Q: What is the target, and how does the starting design sit on it?

A: The target is sulfide:quinone oxidoreductase from Nitrosomonas, possibly a single domain of it, and the binder is a nanobody. All structures and binding outcomes here are computed from models, not measured.

Target: MSIVTTKLDEKLFITGQISVDDLAEIATAGYQSIICNRPDHEEGETQPTSLELEKAARILGINFIYLPIEVGPVSTRKIESFNKLLTELPGPILAFCNTGNRARALYELN

Starting nanobody: QVQLQESGGGLVMTGGSLRLSCAVSGRTSSVYSVAWFRQAPGKEREFVSGMFWRDGSTYSADSVKDRFTISRDKTKNTVYLQMNSLKPEDTAVYYCAANDFSSRALFGDSILYDYWGQGTQVTVSS

Folding the sequences together gives this model.
């Protein structure tokens, strides 16, 4: 299935929850880095764990970062960490949570 | 939030061993990676060894991977660096550092660590 991404910046794109099966498409599209903003175990058995996704991303040569953002107010420290990652990671960067809205909020609070 | 306290440094002869400790306190649920860095006189701070909190996996710089081992005692919130077969070039101040995200690609990048200890001196004499 093709994933739907939204471009926020020259380097940053966002999407909703991805699966292991999406990673081949993500690699083919040229993404160099993925940021996982969705905490593990937010949705029972249907949510892939960040470790499963990271292992698969590594096989495909994609950097994977787990920076979990809980639903609700976002701490200044999490915003700072996200900004450091955007600077240091090779792009294009794909950030995701359940719907993409938390990743969008991190960027916009910048 | 998170406080780090190193201990276990000291003077040791070439070929000897030391075990460094890093006690992690405060909001420890915010810690996703812990790493050891070192800084020798006149040199830049460099990555030594680190631990990925989610699965307990570890990584070490090539220069030490056969001699240094990082480990963790979850019951004490303490990370250890076992240093064996020490050489004069291992002389440095050793720092423990922590951050609030997990990334294997950036594990050795000191700029991404927000919490630092005060350091402990290790001196290896011939």
């Amino acid at each position: 299935m093709s994933i739907v991404t939204t471009k926020l910046d020259e380097k940053l794109f966002i999407t909703g929850q991805i699966s292991v099966d999406d990673l081949a498409e993500i690699a083919t599209a040229g993404y160099q880095s993925i940021i996982c903003n969705r905490p593990d175990h937010e949705e029972g058995e249907t949510q892939p764990t960040s470790l499963e996704l990271e292992k698969a991303a590594r096989i495909l040569g994609i950097n994977f970062i787990y920076l979990p953002i809980e639903v609700g107010p976002v701490s200044t420290r999490k915003i700072e960490s996200f900004n450091k990652l955007l600077t240091e990671l090779p792009g294009p960067i794909l950030a995701f949570c359940n719907t993409g809205n938390r990743a969008r909020a991190l960027y916009e609070l910048n | 939030q998170v406080q780090l306290q190193e201990s276990g440094g000291g003077l040791v002869m070439t070929g000897g061993s030391l075990r460094l400790s890093c006690a992690v306190s405060g909001r420890t649920s915010s810690v996703y990676s812990v790493a050891w860095f070192r800084q020798a006189p006149g040199k830049e701070r460099e990555f030594v060894s680190g631990m990925f909190w989610r699965d307990g996996s570890t990584y070490s710089a090539d220069s030490v991977k056969d001699r240094f081992t990082i480990s963790r005692d979850k019951t004490k919130n303490t990370v250890y660096l076992q240093m064996n077969s020490l050489k004069p070039e291992d002389t440095a101040v050793y720092y423990c550092a922590a951050n609030d995200f997990s990334s294997r690609a950036l594990f050795g990048d000191s700029i991404l660590y927000d919490y630092w200890g005060q350091g402990t001196q290790v001196t290896v004499s011939s």

Numbering runs sequentially along each chain, without an antibody scheme. The binder's CDR3 loop lies along the target's strand from Asn63 to Tyr66 and the helix carrying Arg77, Lys78, Ser81, Lys84, Leu85 and Glu88. CDR2 reaches another target helix at Ser50, Leu51 and Glu54, while CDR1 rests against Tyr66 and Pro68.

Q: In CDR3, the binder's Arg104 forms a salt bridge with the target's Glu54 but also lies against the like-charged Arg58. Does Arg104→Leu strengthen the hold on the target?

A: No, predicted binding gets weaker. The variant has no reliable modelled position. The salt bridge probably matters more than any repulsion from Arg58.

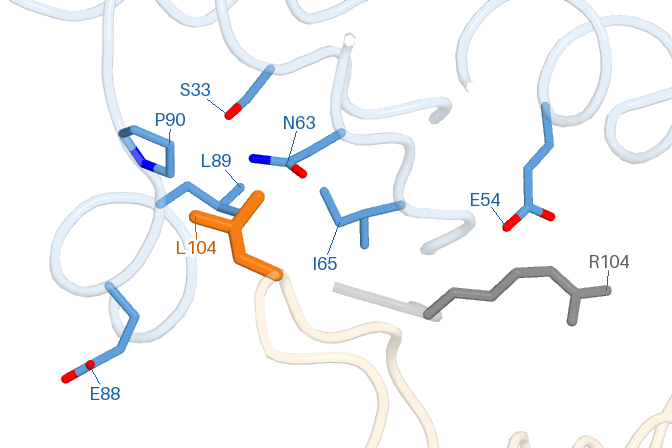
Arg104→Leu, laid onto the earlier design's pose, with the old side chain gray, the new one orange and target residues, including Glu54, Asn63 and Ile65, blue. Throughout, dashed lines are the polar contacts of just the one model drawn; the text counts only contacts that most of the models share.

Q: The binder's Asp109, in CDR3, sits near the target's Glu88, acid beside acid. Is the effect of Asp109→Arg on affinity positive, negative or null?

A: Positive, by prediction, and this becomes the best design so far. Arg109 forms a salt bridge with Glu88, so a likely repulsion turns into an attraction.

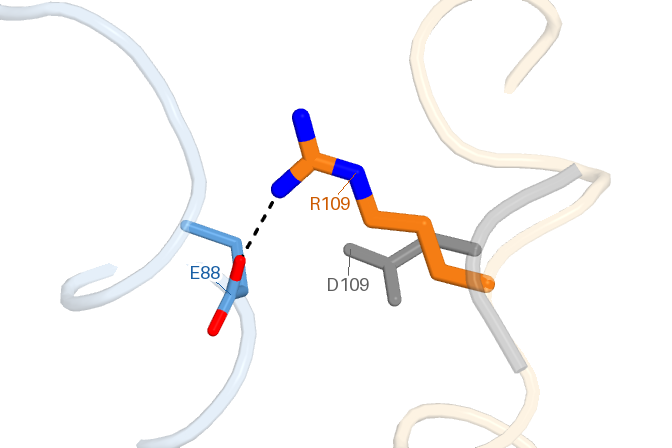
Asp109→Arg with the target's Glu88.

Q: In that design, CDR3's Asp100 hydrogen-bonds to the target's Ser81 and lies against Lys78, with a backbone hydrogen bond there too. Does Asp100→Pro leave the target bound more firmly?

A: No, less firmly in the model. Proline only grazes the target's Leu67, Pro68, Lys78 and Ser81. It has no charge or side-chain hydrogen bonding to offer this basic patch, which may explain the loss.

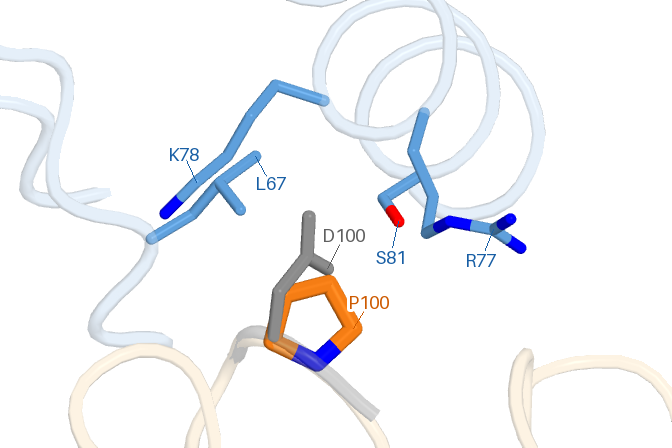
Asp100→Pro with the target's Leu67, Arg77, Lys78 and Ser81.

Q: Next door, the binder's Phe101 nestles against the target's Ile65, Leu67, Ser81 and Leu85. What verdict would you give Phe101→Leu?

A: Unfavourable; predicted binding falls steeply, and no dependable complex emerges. Leucine is hydrophobic too, but seems too small to fill the space between strand and helix.

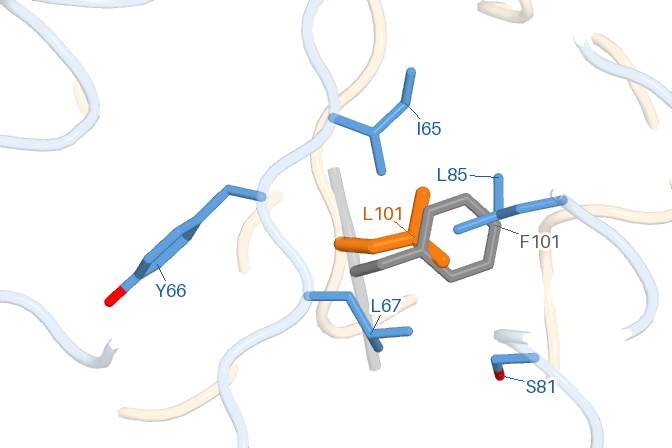
Phe101→Leu with the target's Ile65, Leu67 and Leu85.

Q: Does Phe101→Val, at that same hydrophobic patch, gain or lose affinity against the best design so far?

A: It loses a great deal of predicted affinity, again with an uncertain placement. Valine is smaller still, supporting the inference that this spot needs a large ring.

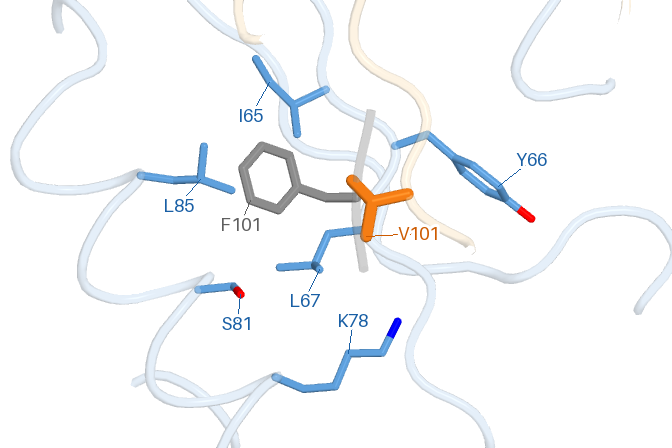
Phe101→Val with the target's Ile65, Leu67 and Leu85.

Q: CDR3's Asp114 forms salt bridges with the target's Arg77 and Lys84 and a hydrogen bond with Ser81. Is Asp114→Arg worth pursuing?

A: Not for binding, which is predicted to be about unchanged, so Asp114 stays. Arg114 still touches Arg77 and finds a salt bridge with the target's Glu80. The binder's Ile111 and Leu112 gain contact with Glu88, while its Arg27 comes near the like-charged Arg77. Gains and losses may cancel.

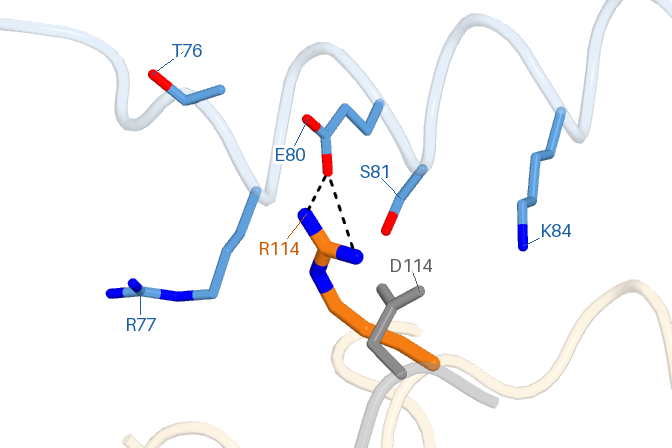
Asp114→Arg with the target's Arg77, Glu80, Ser81 and Lys84.

Q: The binder's Tyr115, late in CDR3, leans on the target's Arg77 and hydrogen-bonds to it. Does Tyr115→Phe strengthen the hold?

A: No, computed binding stays roughly where it was, and tyrosine is retained. Phenylalanine keeps the packing without the hydrogen bond, suggesting that the hydroxyl adds little.

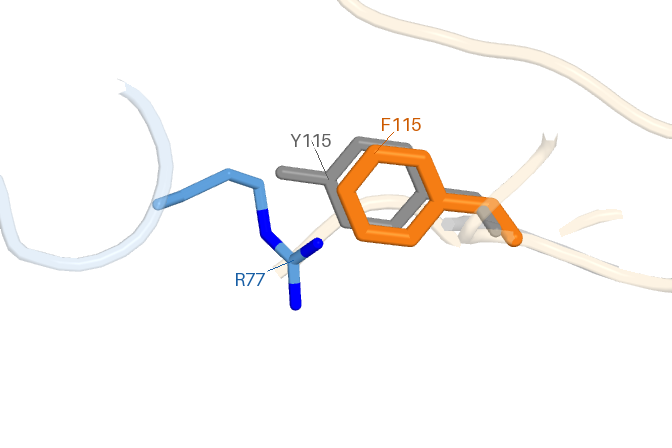
Tyr115→Phe with the target's Arg77.

Q: CDR3's Ser103 touches the target's Ile65. Is the effect of Ser103→Asp positive, negative or null?

A: Strongly negative in the prediction, with no settled binding position. A larger, charged side chain is probably hard to accommodate so close to the strand and its hydrophobic isoleucine.

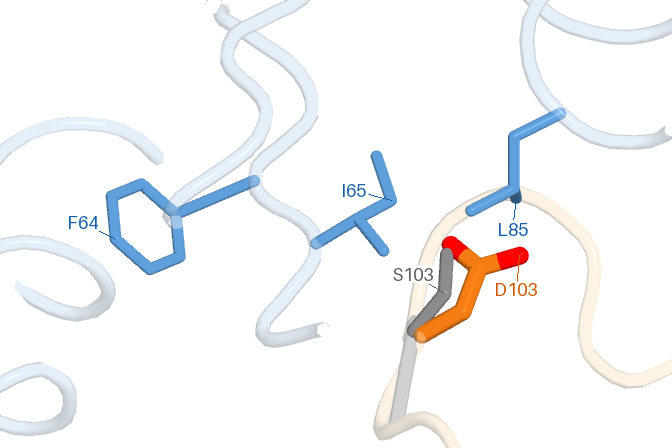
Ser103→Asp with the target's Phe64, Ile65 and Leu85.

Q: The next trial pairs Thr28→Gly with Asp100→Glu. The binder's Thr28, in CDR1, has no lasting target contact, while Asp100 engages Lys78 and Ser81. Is the target bound more firmly?

A: Yes, more firmly by prediction, and both replacements join the best design so far. Gly28 makes no steady contact either, and Glu100 only brushes the target's Leu67, Pro68, Arg77 and Lys78. These contacts don't explain the gain, and neither replacement can be credited alone.

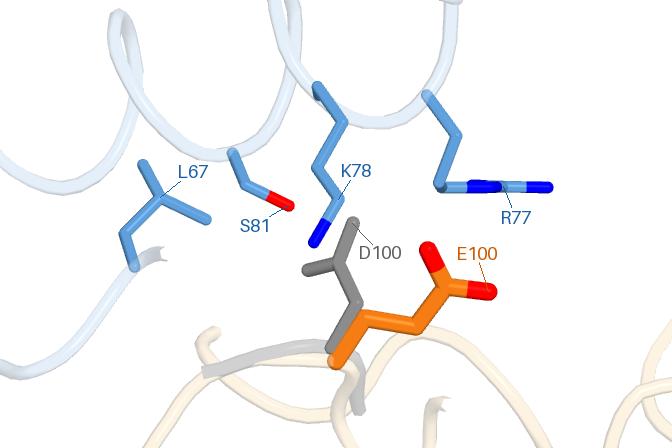
Asp100→Glu with the target's Leu67, Arg77, Lys78 and Ser81.

Q: CDR3's Ser102 pairs backbone to backbone with the target's Tyr66, and Arg109 bridges to Glu88. What is your verdict on Ser102→Asn with Arg109→Tyr?

A: Unfavourable; expected binding drops sharply, and the model cannot place the binder with confidence. Tyrosine cannot make the salt bridge, and asparagine might disturb the backbone pairing, but their effects can't be separated.

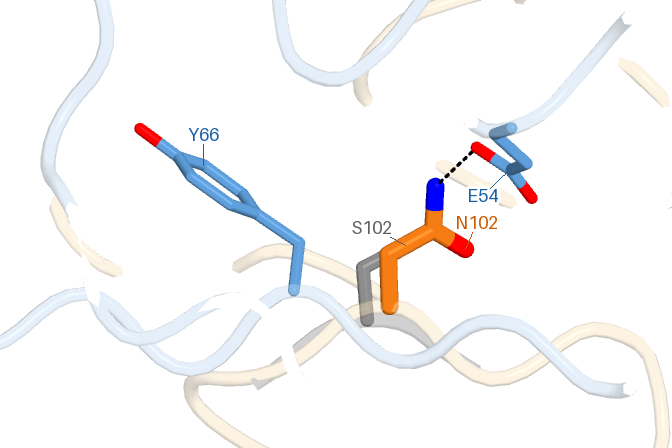
Ser102→Asn with the target's Glu54 and Tyr66.

Q: Consider Arg109→Thr with Asp114→Ser. The old binder residues bridge to Glu88 and to Arg77 and Lys84, respectively, and Asp114 also bonds to Ser81. Is affinity gained or lost?

A: Predicted affinity is lost. Thr109 hardly reaches Glu88, and Ser114 merely rests on Arg77. Removing salt bridges from both positions without forming new ones is a plausible cause, though each share is unknown.

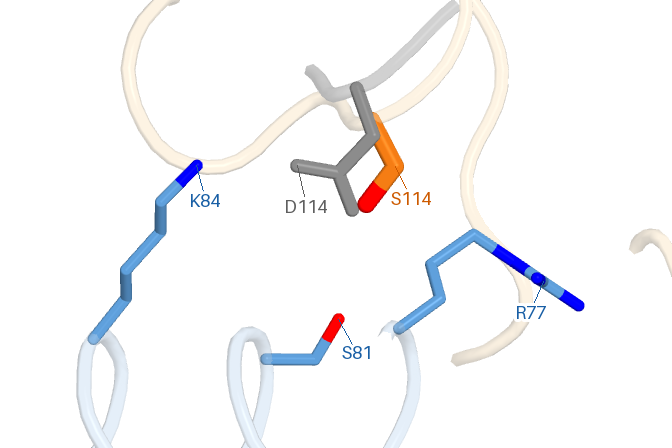
Asp114→Ser with the target's Arg77, Ser81 and Lys84.

Q: In CDR2, the binder's Arg54 hydrogen-bonds to the target's Ser50, lies against Leu51 and Tyr66, and forms a salt bridge with Glu54. Is Arg54→Gln worth pursuing?

A: No, it is predicted to bind worse. Glutamine keeps the packing and the Ser50 bond, and adds a hydrogen bond to the target's Asp40. The salt bridge is gone, so positive charge appears to matter here.

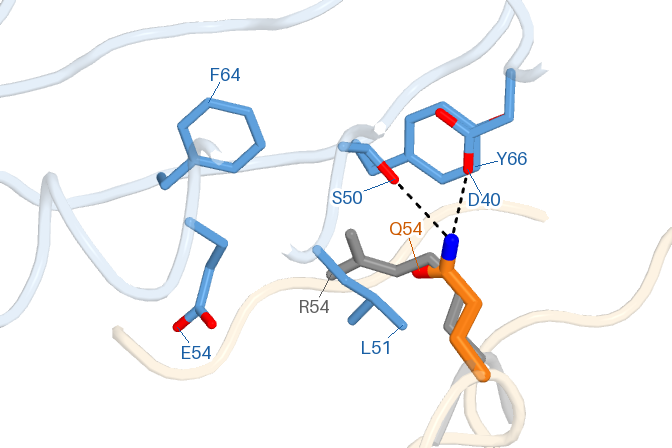
Arg54→Gln with the target's Asp40, Ser50, Leu51, Glu54 and Tyr66.

Q: The binder's Arg54 and Arg109 pair with the target's Glu54 and Glu88, respectively. Do Arg54→Thr and Arg109→His together strengthen the hold?

A: No, predicted binding gets much weaker, and no trustworthy arrangement is found. Threonine is short and neutral, and histidine is mostly uncharged, so both salt bridges are probably lost. Neither replacement can be blamed alone.

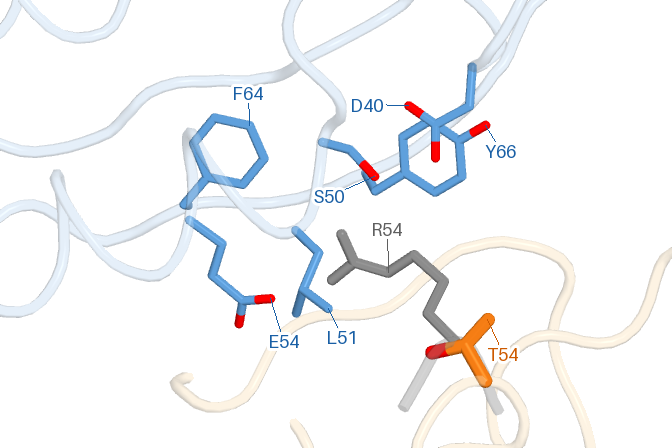
Arg54→Thr with the target's Ser50, Leu51, Glu54 and Tyr66.

Q: The binder's Glu100 makes only faint contact with Leu67, Pro68, Arg77 and Lys78. Is the effect of Glu100→Phe positive, negative or null?

A: Negative, by a large predicted margin. The ring settles against Arg77, and the binder's Arg54 gains a salt bridge with the target's Asp40, but neither makes up the loss. As with proline, the likely reading is that an acid suits this basic neighbourhood even when its contacts look slight.

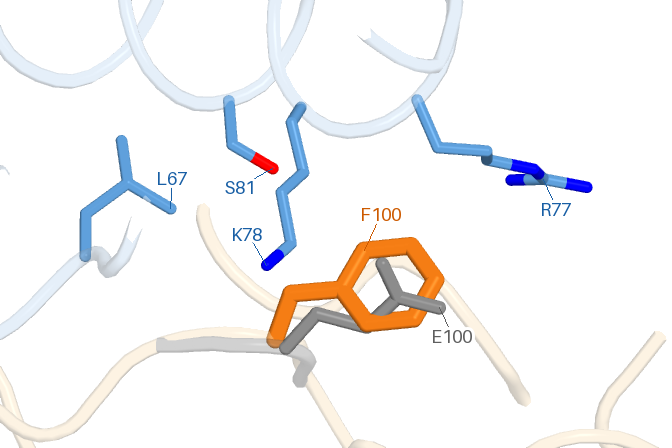
Glu100→Phe with the target's Leu67, Arg77, Lys78 and Ser81.

Q: The binder's Ser33, in CDR1, has no steady contact with the target. Does Ser33→Asp leave the target bound more firmly?

A: Yes, more firmly in the model, making this the best design so far. Asp33 has no steady contact either, but CDR3's contacts shift. Glu100 rests on Arg77, Ser103 hydrogen-bonds to the backbone of the target's Phe64, and Arg104 gains a backbone hydrogen bond with Glu54. Meanwhile Phe101 loses touch with Ser81, and Ile111 loses a backbone hydrogen bond with Lys84. The benefit may be indirect, through how the loop sits.

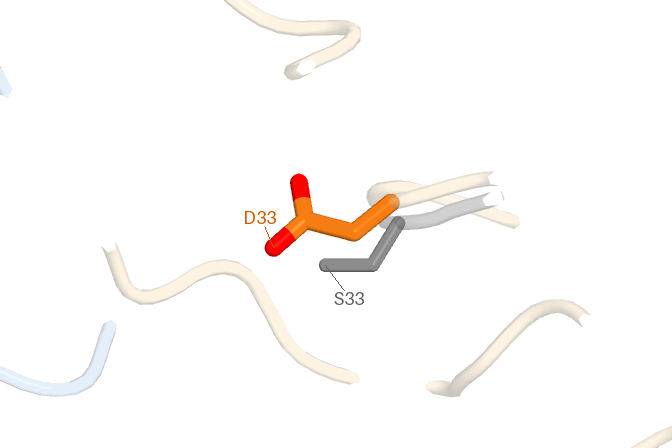
Ser33→Asp, with no target residue near enough to be drawn.

Q: The binder's Phe101 now contacts Ile65, Leu67 and Leu85, while Ser103 bonds to Phe64 and touches Ile65. What verdict would you give Phe101→Val with Ser103→Tyr?

A: Unfavourable; computed binding goes far down. Val101 reaches only Leu85, and Tyr103 touches Ile65 without the Phe64 bond. Glu100 loses a salt bridge and backbone hydrogen bond with Lys78, and Arg104 loses its backbone bond with Glu54. Valine alone was already very costly, so tyrosine's own effect is unclear, but it does not rescue the design.

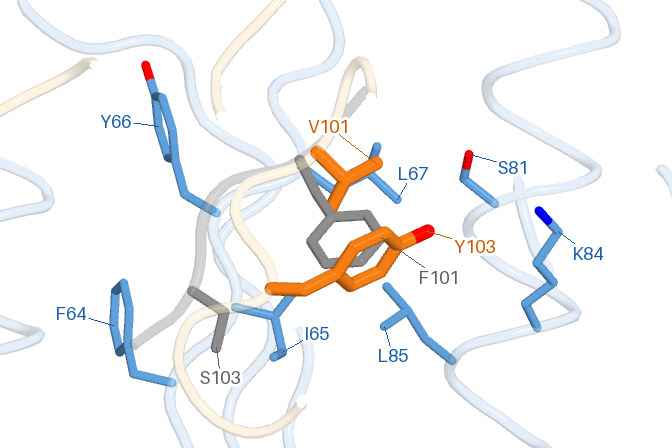
Phe101→Val and Ser103→Tyr with the target's Phe64, Ile65, Leu67 and Leu85.

Q: In CDR3, Ile111 lies against the target's Glu88, and Asp114 bonds to Ser81 and bridges to Lys84. Does Ile111→Asn with Asp114→Glu gain or lose affinity?

A: It gains predicted affinity, and both replacements are kept. Asn111 makes a backbone hydrogen bond with Lys84. Glu114 packs and hydrogen-bonds with Ser81 but lacks the Lys84 bridge, while Glu100 gains a salt bridge with Arg77. The loop may fit this helix better, though the credit cannot be divided.

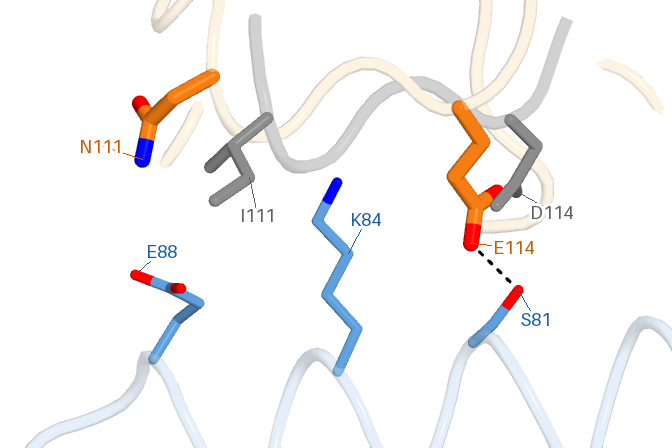
Ile111→Asn and Asp114→Glu with the target's Ser81, Lys84 and Glu88.

Q: Which design is best overall?

A: That one, which is predicted to bind far better than the start, with a confidently modelled interface. It carries Thr28→Gly, Ser33→Asp, Asp100→Glu, Asp109→Arg, Ile111→Asn and Asp114→Glu.

Final nanobody: QVQLQESGGGLVMTGGSLRLSCAVSGRGSSVYDVAWFRQAPGKEREFVSGMFWRDGSTYSADSVKDRFTISRDKTKNTVYLQMNSLKPEDTAVYYCAANEFSSRALFGRSNLYEYWGQGTQVTVSS

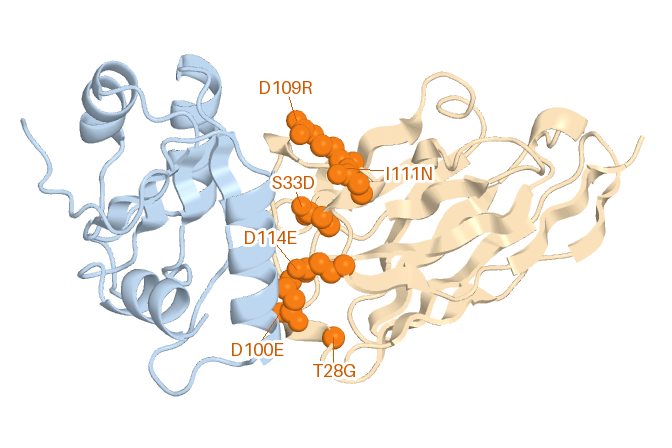
The whole final complex, with the target pale blue, the binder pale orange and side chains that differ from the start as orange spheres.

Q: What does this target want from a binder?

A: The predictions favour a CDR3 laid along the target's strand, with Phe101 filling the patch of Ile65, Leu67 and Leu85, and small serines at 102 and 103 bonding to the backbone of Tyr66 and Phe64. Around that core they favour matched charges: an acid at binder position 100 facing Arg77 and Lys78, and arginines at 54 and 104 near the target's Glu54. Arginine also beats aspartate at 109, although its Glu88 bridge is not evident in the final model.

Asp33 appears to help indirectly, and Asn111 and Glu114 are supported only as a pair. Position 114 tolerates a charge reversal, and 115 accepts tyrosine or phenylalanine. The predictions argue against shrinking Phe101, putting an acid at 103, or removing the charge at 54, 100 or 104.